# Reading a nanobody interface on a bacterial GNAT acetyltransferase

Target, a bacterial GNAT family acetyltransferase: MDIRFAQNQDITDILNLLEQVNLIHHQARPDILKEGTKYTYDEVATIIENPQRPILVAVEDNRVLGYMFGVFQETEEDNILVAEKSLYIDDICIDQDARGKHVGQKLYQATKELAADTGCRRITLNVWAFNESAKSFYEKMGMQTFKTTLEDIL

Starting nanobody: QVQLVESGGGSAQPGGSLRLSCAVSGSTDTPSIMGWFRQAPGKQRELVARIARSSSLANYADSVKGRFTISRDNGWNTVYLQSNSLKPEDSAVYYCNVFGVTRSGRKWDEYWGQGTQVTVSS

Structure prediction before any mutation:
């Protein structure tokens, strides 16, 4: 299994995984999330060329087993905020058929190495409250709650 | 002021080799991600190869895989593209691209080289 930056030949496999993860989210919160994919083919192609939006893929036998979509971010200093560089994990997904191969752990470790190599102070992400398995995975990787978003449905 | 110095382009016979290099100067930070794109006349620019500071995070276009090797120097401010087994289809202007280099070290910046022509005779 090889972890590398995504290339255009990966896009179809990436879109299949985007659909898998979004179906789970749609089924849990259809009030917020429609069926489909977070990004279109053309949007993924554009992101691949943008180094500020790194995409890592885990590949085995010419098949993408998982991906990580990242965004290099910078918090600018203001009256109360300390300036910093960070890597935001926009989306991470493992093919359901690739479970038990430690794909998520290897992708997370590669993401951590990329963040360290580029001078980021932290890695951040958002996890949906309904997604207990994702939250458990990130806690096992050593992540801690940074802040919480709450809702009051009217 | 950040400057990119590209070299190593030129003409080759089919099956030949060229080594492109791109050196970054004028920055207090080392580049985070470096790579090569190419554009042939009448075609869209395409990513050829990209490398992060860790060599485990490199990638190649299918069309060059097994023939081209991207690498960085020990100082992490020069990227190389060793281009072996060249084909006429590799003829293009090759552009160096670097990311994460700033003069002040405050922003995620991106820079492009001026381009260097690679011509492989048909």
């Amino acid at each position: 299994m090889d972890i590398r930056f995504a290339q255009n030949q990966d896009i179809t496999d990436i879109l299949n995984l985007l659909e898998q993860v979004n179906l789970i989210h749609h089924q849990a919160r259809p009030d917020i999330l429609k069926e489909g994919t977070k990004y279109t083919y053309d949007e993924v192609a554009t992101i691949i060329e943008n180094p500020q939006r790194p995409i890592l893929v885990a590949v085995e036998d010419n098949r993408v087993l998982g991906y990580m979509f990242g965004v290099f971010q910078e918090t600018e200093e203001d009256n109360i905020l300390v300036a910093e560089k960070s890597l935001y994990i926009d989306d991470i997904c493992i093919d359901q058929d690739a479970r038990g191969k430690h794909v998520g752990q290897k992708l997370y470790q590669a993401t951590k190495e990329l963040a360290a190599d580029t001078g980021c102070r932290r890695i951040t992400l958002n996890v949906w409250a309904f997604n207990e398995s994702a939250k458990s995975f990130y806690e096992k990787m050593g992540m801690q709650t940074f802040k919480t978003t709450l809702e009051d449905i009217l | 002021q950040v400057q990119l110095v590209e070299s190593g382009g030129g003409s080759a016979q089919p099956g030949g080799s060229l080594r492109l290099s791109c050196a970054v100067s004028g920055s207090t930070d080392t580049p985070s991600i470096m790579g090569w794109f190419r554009q042939a006349p009448g075609k869209q620019r395409e990513l050829v190869a990209r490398i992060a500071r860790s060599s485990s995070l490199a990638n190649y276009a299918d069309s060059v895989k097994g023939r081209f090797t991207i690498s960085r120097d020990n100082g992490w401010n020069t990227v190389y593209l060793q281009s072996n087994s060249l084909k006429p289809e590799d003829s293009a202007v090759y552009y160096c691209n670097v990311f994460g280099v700033t003069r002040s070290g405050r922003k995620w910046d991106e820079y492009w080289g001026q381009g260097t022509q690679v011509t492989v005779s048909s």

The nanobody's CDR2 lies over target Phe5, Leu56 and Leu114 and reaches Asp117. CDR3 covers target Pro51, Phe72 to Glu74, and Lys85. Numbering is sequential along each chain, with no antibody scheme.

All structures and outcomes here come from comparing computer predictions, not from measurement. Each step mutates the reference, meaning the best nanobody so far.

## Step 1: L57I, N97I, F99Y

Leu57 rests on target Phe5, Leu56 and Leu114, Asn97 grazes Pro51, and Phe99 meets Pro51, Gln52 and Phe72. Predicted affinity decreases sharply, and no reliable complex emerges. Reshaping two hydrophobic contacts may spoil the fit, but no single mutation can be blamed.

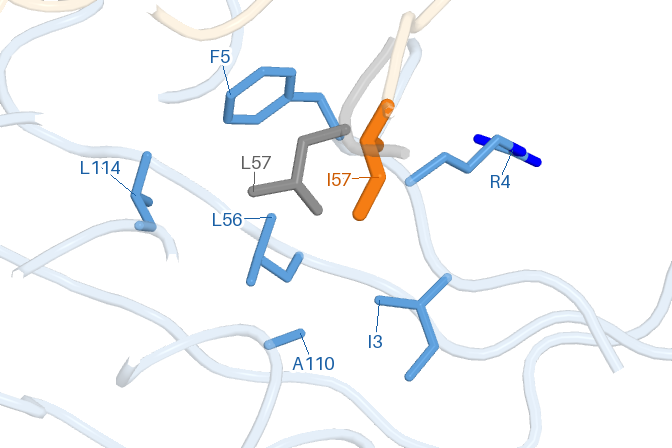
L57I near target Phe5, Leu56 and Leu114, with the old side chain gray, the new orange and the target blue. Dashes in these pictures mark polar contacts in a single prediction; only those that persist from model to model count as bonds in the text.

## Step 2: A58T

Ala58, in CDR2, only brushes target Arg4 and Phe5. Computed binding goes up substantially, making this the reference.

Thr58 forms a backbone-to-backbone hydrogen bond with target Phe5. Threonine favors extended conformations, so it may align this segment with the target's strand. Farther away, nanobody Lys65 and Thr102 gain hydrogen bonds to target Gln9 and Lys85, respectively.

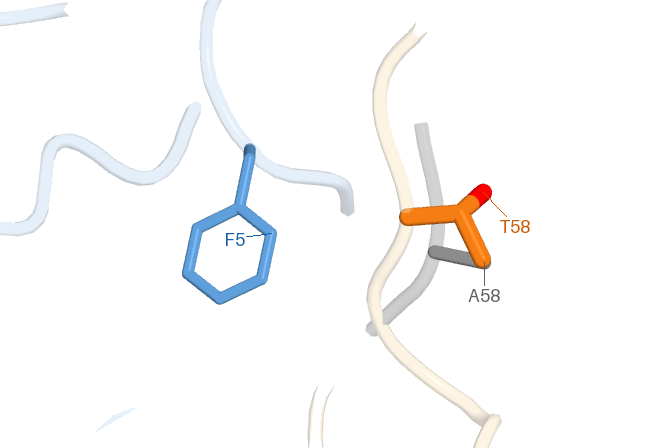
A58T beside target Phe5.

## Step 3: L57G, N59L, W108S

Leu57 covers the patch around target Phe5, and Asn59 hydrogen-bonds to Ala6's backbone. Trp108 nestles among target Phe72, Gln73, Lys85, Thr118 and Cys120.

The result is a large decrease in predicted affinity, without a dependable pose. Stripping two large hydrophobic side chains and a hydrogen-bonding amide probably removes too much.

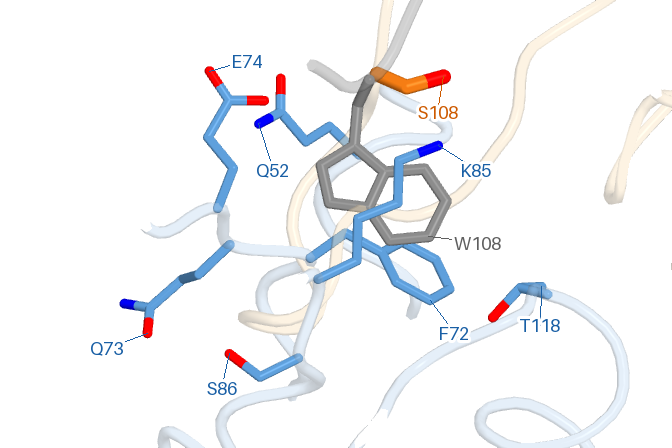
W108S amid target Phe72, Gln73, Lys85 and Thr118.

## Step 4: A52S, S54N, K107R

Ala52 touches target Phe5, Ser54 hydrogen-bonds to Asp117, and Lys107 lies against Glu74. Predicted affinity increases, and all three mutations join the reference.

Ser52 keeps the Phe5 contact. Asn54 and neighboring Arg53 both press against target Asp117 and bond to it through their backbones. Arg107 forms salt bridges with target Glu74 and Glu76, plus a backbone bond to Lys85. Better pairing with either acidic spot could explain the gain.

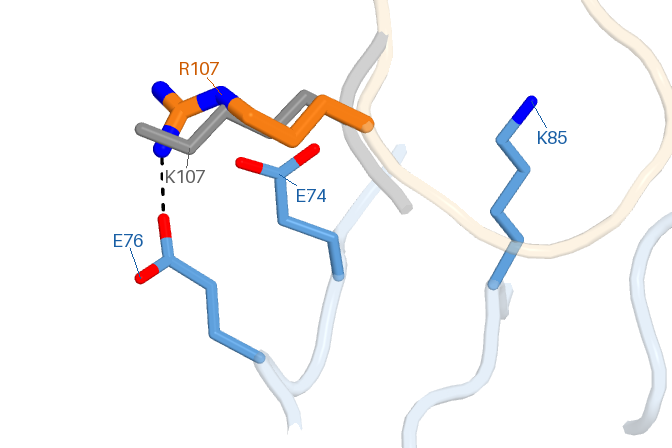
K107R with target Glu74, Glu76 and Lys85.

## Step 5: S32Y, R53K, G105T

Ser32, in CDR1, contacts target Thr118, Arg53 holds Asp117, and Gly105 skims Lys85. Computed binding goes down steeply.

Tyr32 reaches target Phe72 and Leu114, and Thr105 bonds to Lys85. However, Lys53 no longer packs against Asp117, Asn54 loses its backbone bond there, and Leu57 leaves Leu114. The added bulk may displace CDR2.

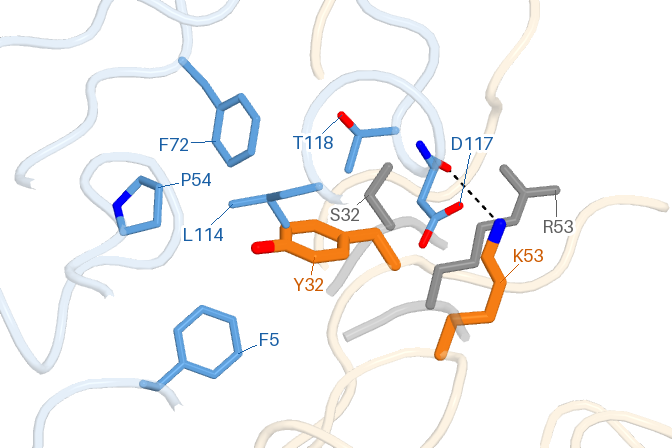
S32Y and R53K around target Phe72, Leu114, Asp117 and Thr118.

## Step 6: S32N, N54H, L57V

Ser32 adjoins target Thr118, Asn54 engages Asp117, and Leu57 spans Ile3, Arg4, Phe5, Leu56 and Leu114. Here predicted affinity decreases greatly.

Asn32 keeps its contact and His54 still bonds to Asp117, but Val57 retains only Arg4 and Phe5. Valine looks too short to fill this patch.

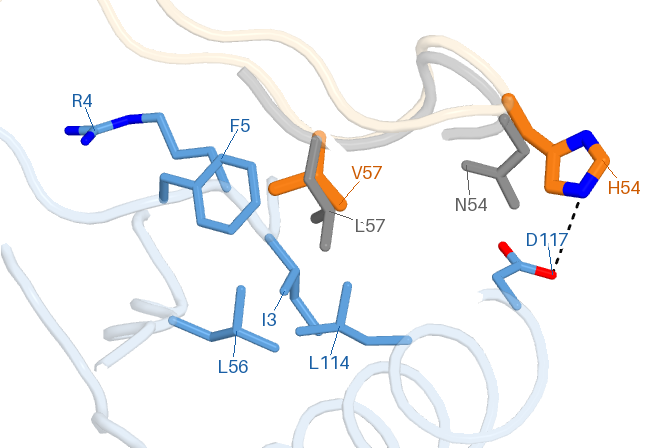
L57V and N54H near target Phe5, Leu56, Leu114 and Asp117.

## Step 7: S52H

Ser52 sits against target Phe5. With this one change, computed binding goes far down and the nanobody finds no convincing placement. Alanine and serine both fit here, so the imidazole ring probably lacks room.

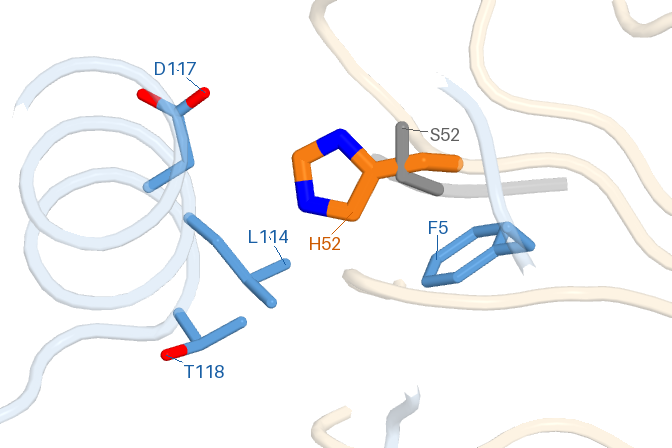
S52H beside target Phe5 and Leu114.

## Step 8: R103Y, G105S, R107K

Arg103 and Gly105 make glancing contacts around target Lys85, while Arg107 pairs with Glu74 and Glu76. Predicted affinity is essentially unchanged, and the reference stays.

Tyr103 has no lasting contact, Ser105 remains peripheral, and Lys107 keeps the Glu76 salt bridge. Either positive residue seems adequate at 107, so arginine may not be what drives step 4.

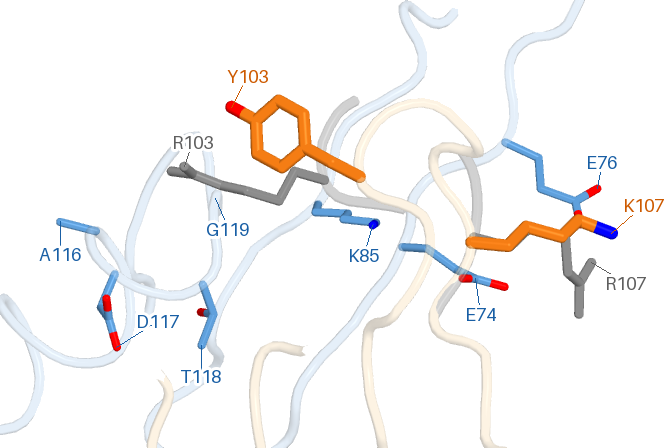
R107K and R103Y near target Glu74, Glu76, Lys85 and Asp117.

## Step 9: N54H

Asn54 packs against target Asp117 and bonds to it through the backbone. Computed binding goes down.

His54 makes a hydrogen bond but loses the packing, and Arg53's backbone bond disappears, suggesting that the ring unsettles the loop. The larger loss in step 6 implies an additional cost from S32N, L57V or both.

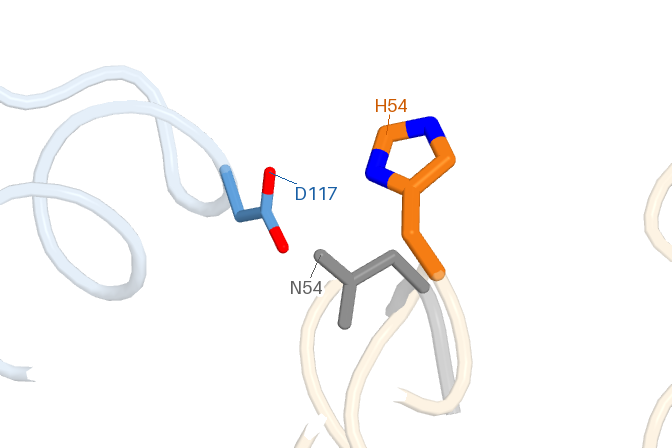
N54H at target Asp117.

## Step 10: R53N, L57V, T58G

Arg53 contacts target Asp117, Leu57 fills the hydrophobic patch, and Thr58 pairs with Phe5's backbone. A steep decrease in predicted affinity follows, with no trustworthy pose. Shorter side chains and a flexible glycine plausibly loosen CDR2 at several points together.

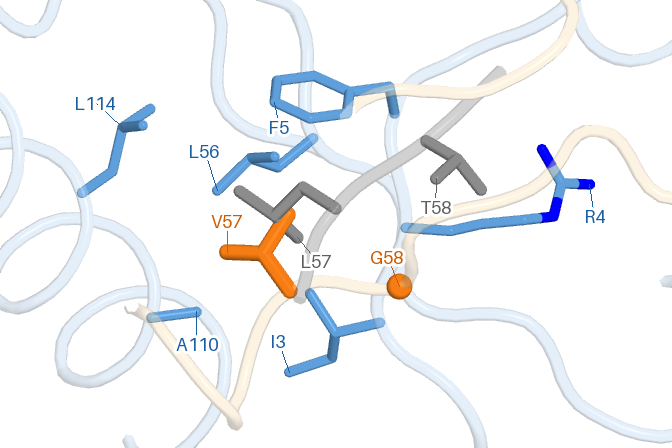
L57V and T58G by target Arg4, Phe5, Leu56 and Leu114.

## Step 11: S32G, R106N, R107E

Ser32 meets target Thr118, Arg106 lightly touches Glu74 and Lys85, and Arg107 bridges Glu74 and Glu76. Computed binding goes down heavily, leaving the placement uncertain. Repulsion is a likely contributor, since two positive charges vanish and a negative one arrives beside the target's glutamates.

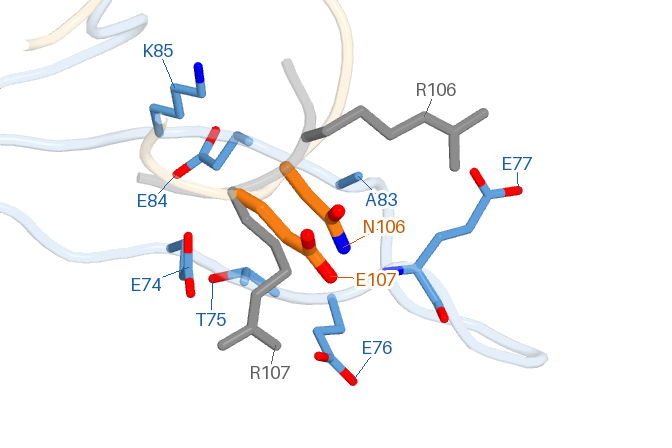
R106N and R107E near target Glu74, Glu76 and Lys85.

## Step 12: S32Y, G105W, W108E

Ser32 borders target Thr118, Gly105 hardly contacts Lys85, and Trp108 occupies the space between Phe72 and Cys120. Predicted affinity decreases by a wide margin.

The nanobody shifts, and Glu108 has no stable contact. Trp105 takes up target Phe72, Lys85 and Thr118, and Tyr32 also reaches Phe72, but Phe99 loses it. Aromatic rings elsewhere apparently cannot replace Trp108.

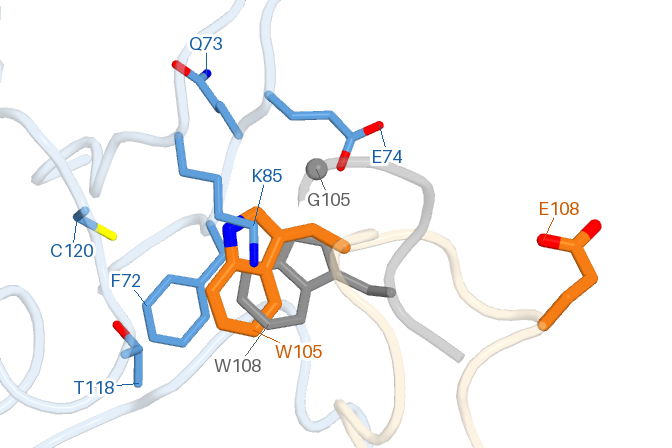
W108E and G105W around target Phe72, Lys85 and Thr118.

## Step 13: N59E

Asn59 lies against target Phe5 and Gln7 and hydrogen-bonds to Ala6's backbone. Computed binding goes down dramatically, and no credible pose remains. Asparagine's amide can donate a hydrogen bond to a backbone carbonyl. Glutamate cannot, and its charge may be costly to bury.

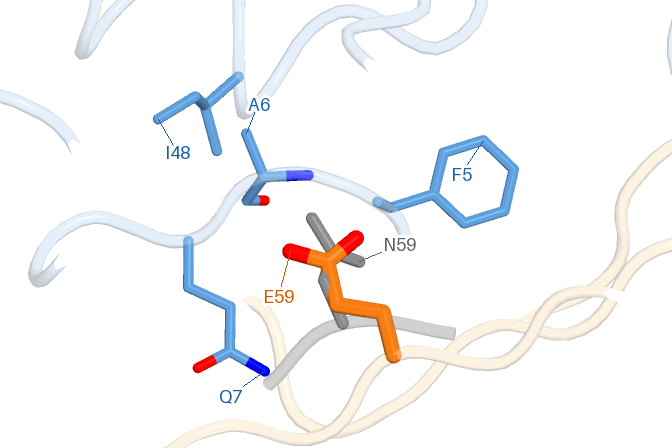
N59E among target Phe5, Ala6 and Gln7.

## Step 14: R50Y, R53K, E110H

Arg50 bonds to the backbones of target Ile48 and Glu49, Arg53 holds Asp117, and Glu110 grazes Pro51. The trio brings a large decrease in predicted affinity.

Lys53 preserves its contacts and His110 stays marginal. Tyr50 keeps the Ile48 bond, loses the Glu49 bond and leans on Phe5, while Thr58's backbone pairing disappears. The ring may be intruding on that pairing.

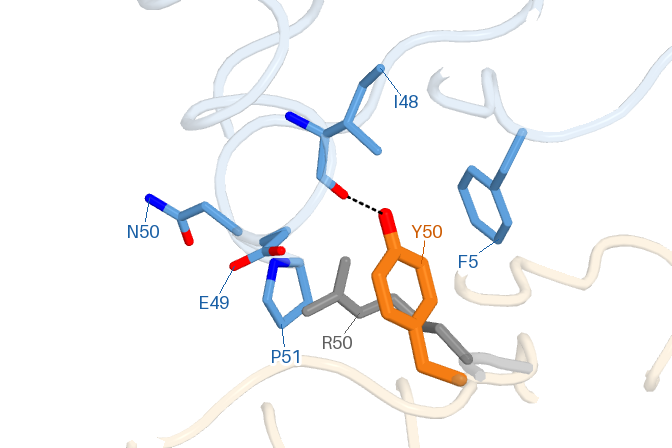
R50Y near target Phe5, Ile48, Glu49 and Pro51.

## Step 15: S32Y, T58I, R106T

Ser32 touches target Thr118, Thr58 bonds to Phe5, and Arg106 skirts Glu74 and Lys85. Computed binding goes down.

Tyr32 again reaches target Phe72 and Leu114, and Thr106 meets Ala83, but Arg53 and Asn54 lose their backbone bonds to Asp117. Ile58 loses the Phe5 bond despite being branched like threonine, hinting that threonine's smaller size or hydroxyl matters.

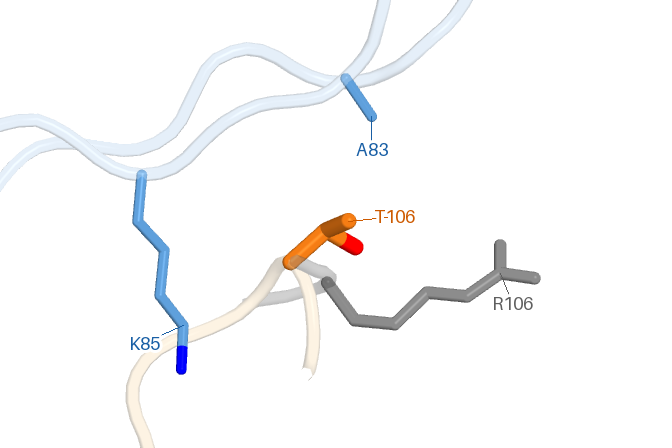
R106T beside target Ala83 and Lys85.

## What this target wants

The best design comes from step 4 and carries A52S, S54N, A58T and K107R. Its modelled interface is confident, and its predicted affinity is far above the starting design's.

Final nanobody: QVQLVESGGGSAQPGGSLRLSCAVSGSTDTPSIMGWFRQAPGKQRELVARISRNSSLTNYADSVKGRFTISRDNGWNTVYLQSNSLKPEDSAVYYCNVFGVTRSGRRWDEYWGQGTQVTVSS

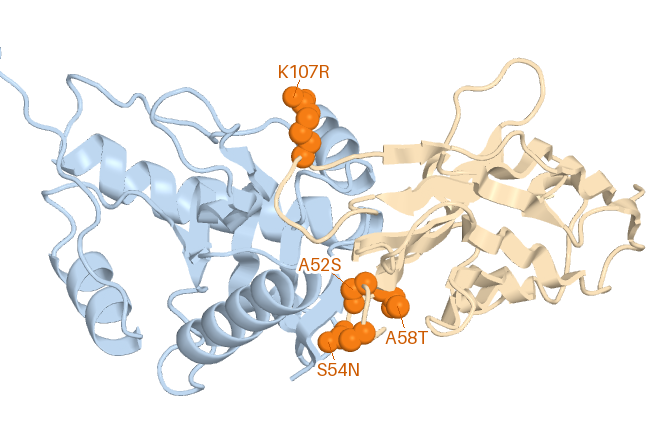
The final complex, target pale blue and nanobody pale orange, with changed side chains as orange spheres.

Around target Phe5, the predictions favor a small residue at nanobody position 52, threonine at 58 and asparagine's neutral amide at 59, each supported by a single mutation. Asn54 likewise outperforms histidine at target Asp117.

Combined mutations suggest, less directly, keeping Leu57 in the hydrophobic patch, aromatic Phe99 and Trp108 against target Phe72, and a positive charge at 107 facing Glu74 and Glu76. Arg50 and Arg53 are worth retaining for their hydrogen bonds, while 103 looks tolerant.

The predictions argue against histidine at 52 or 54, glutamate at 59, 107 or 108, and shortening Leu57. Be wary of tyrosine at 32 too: it adds contacts, yet every variant carrying it has lower predicted affinity.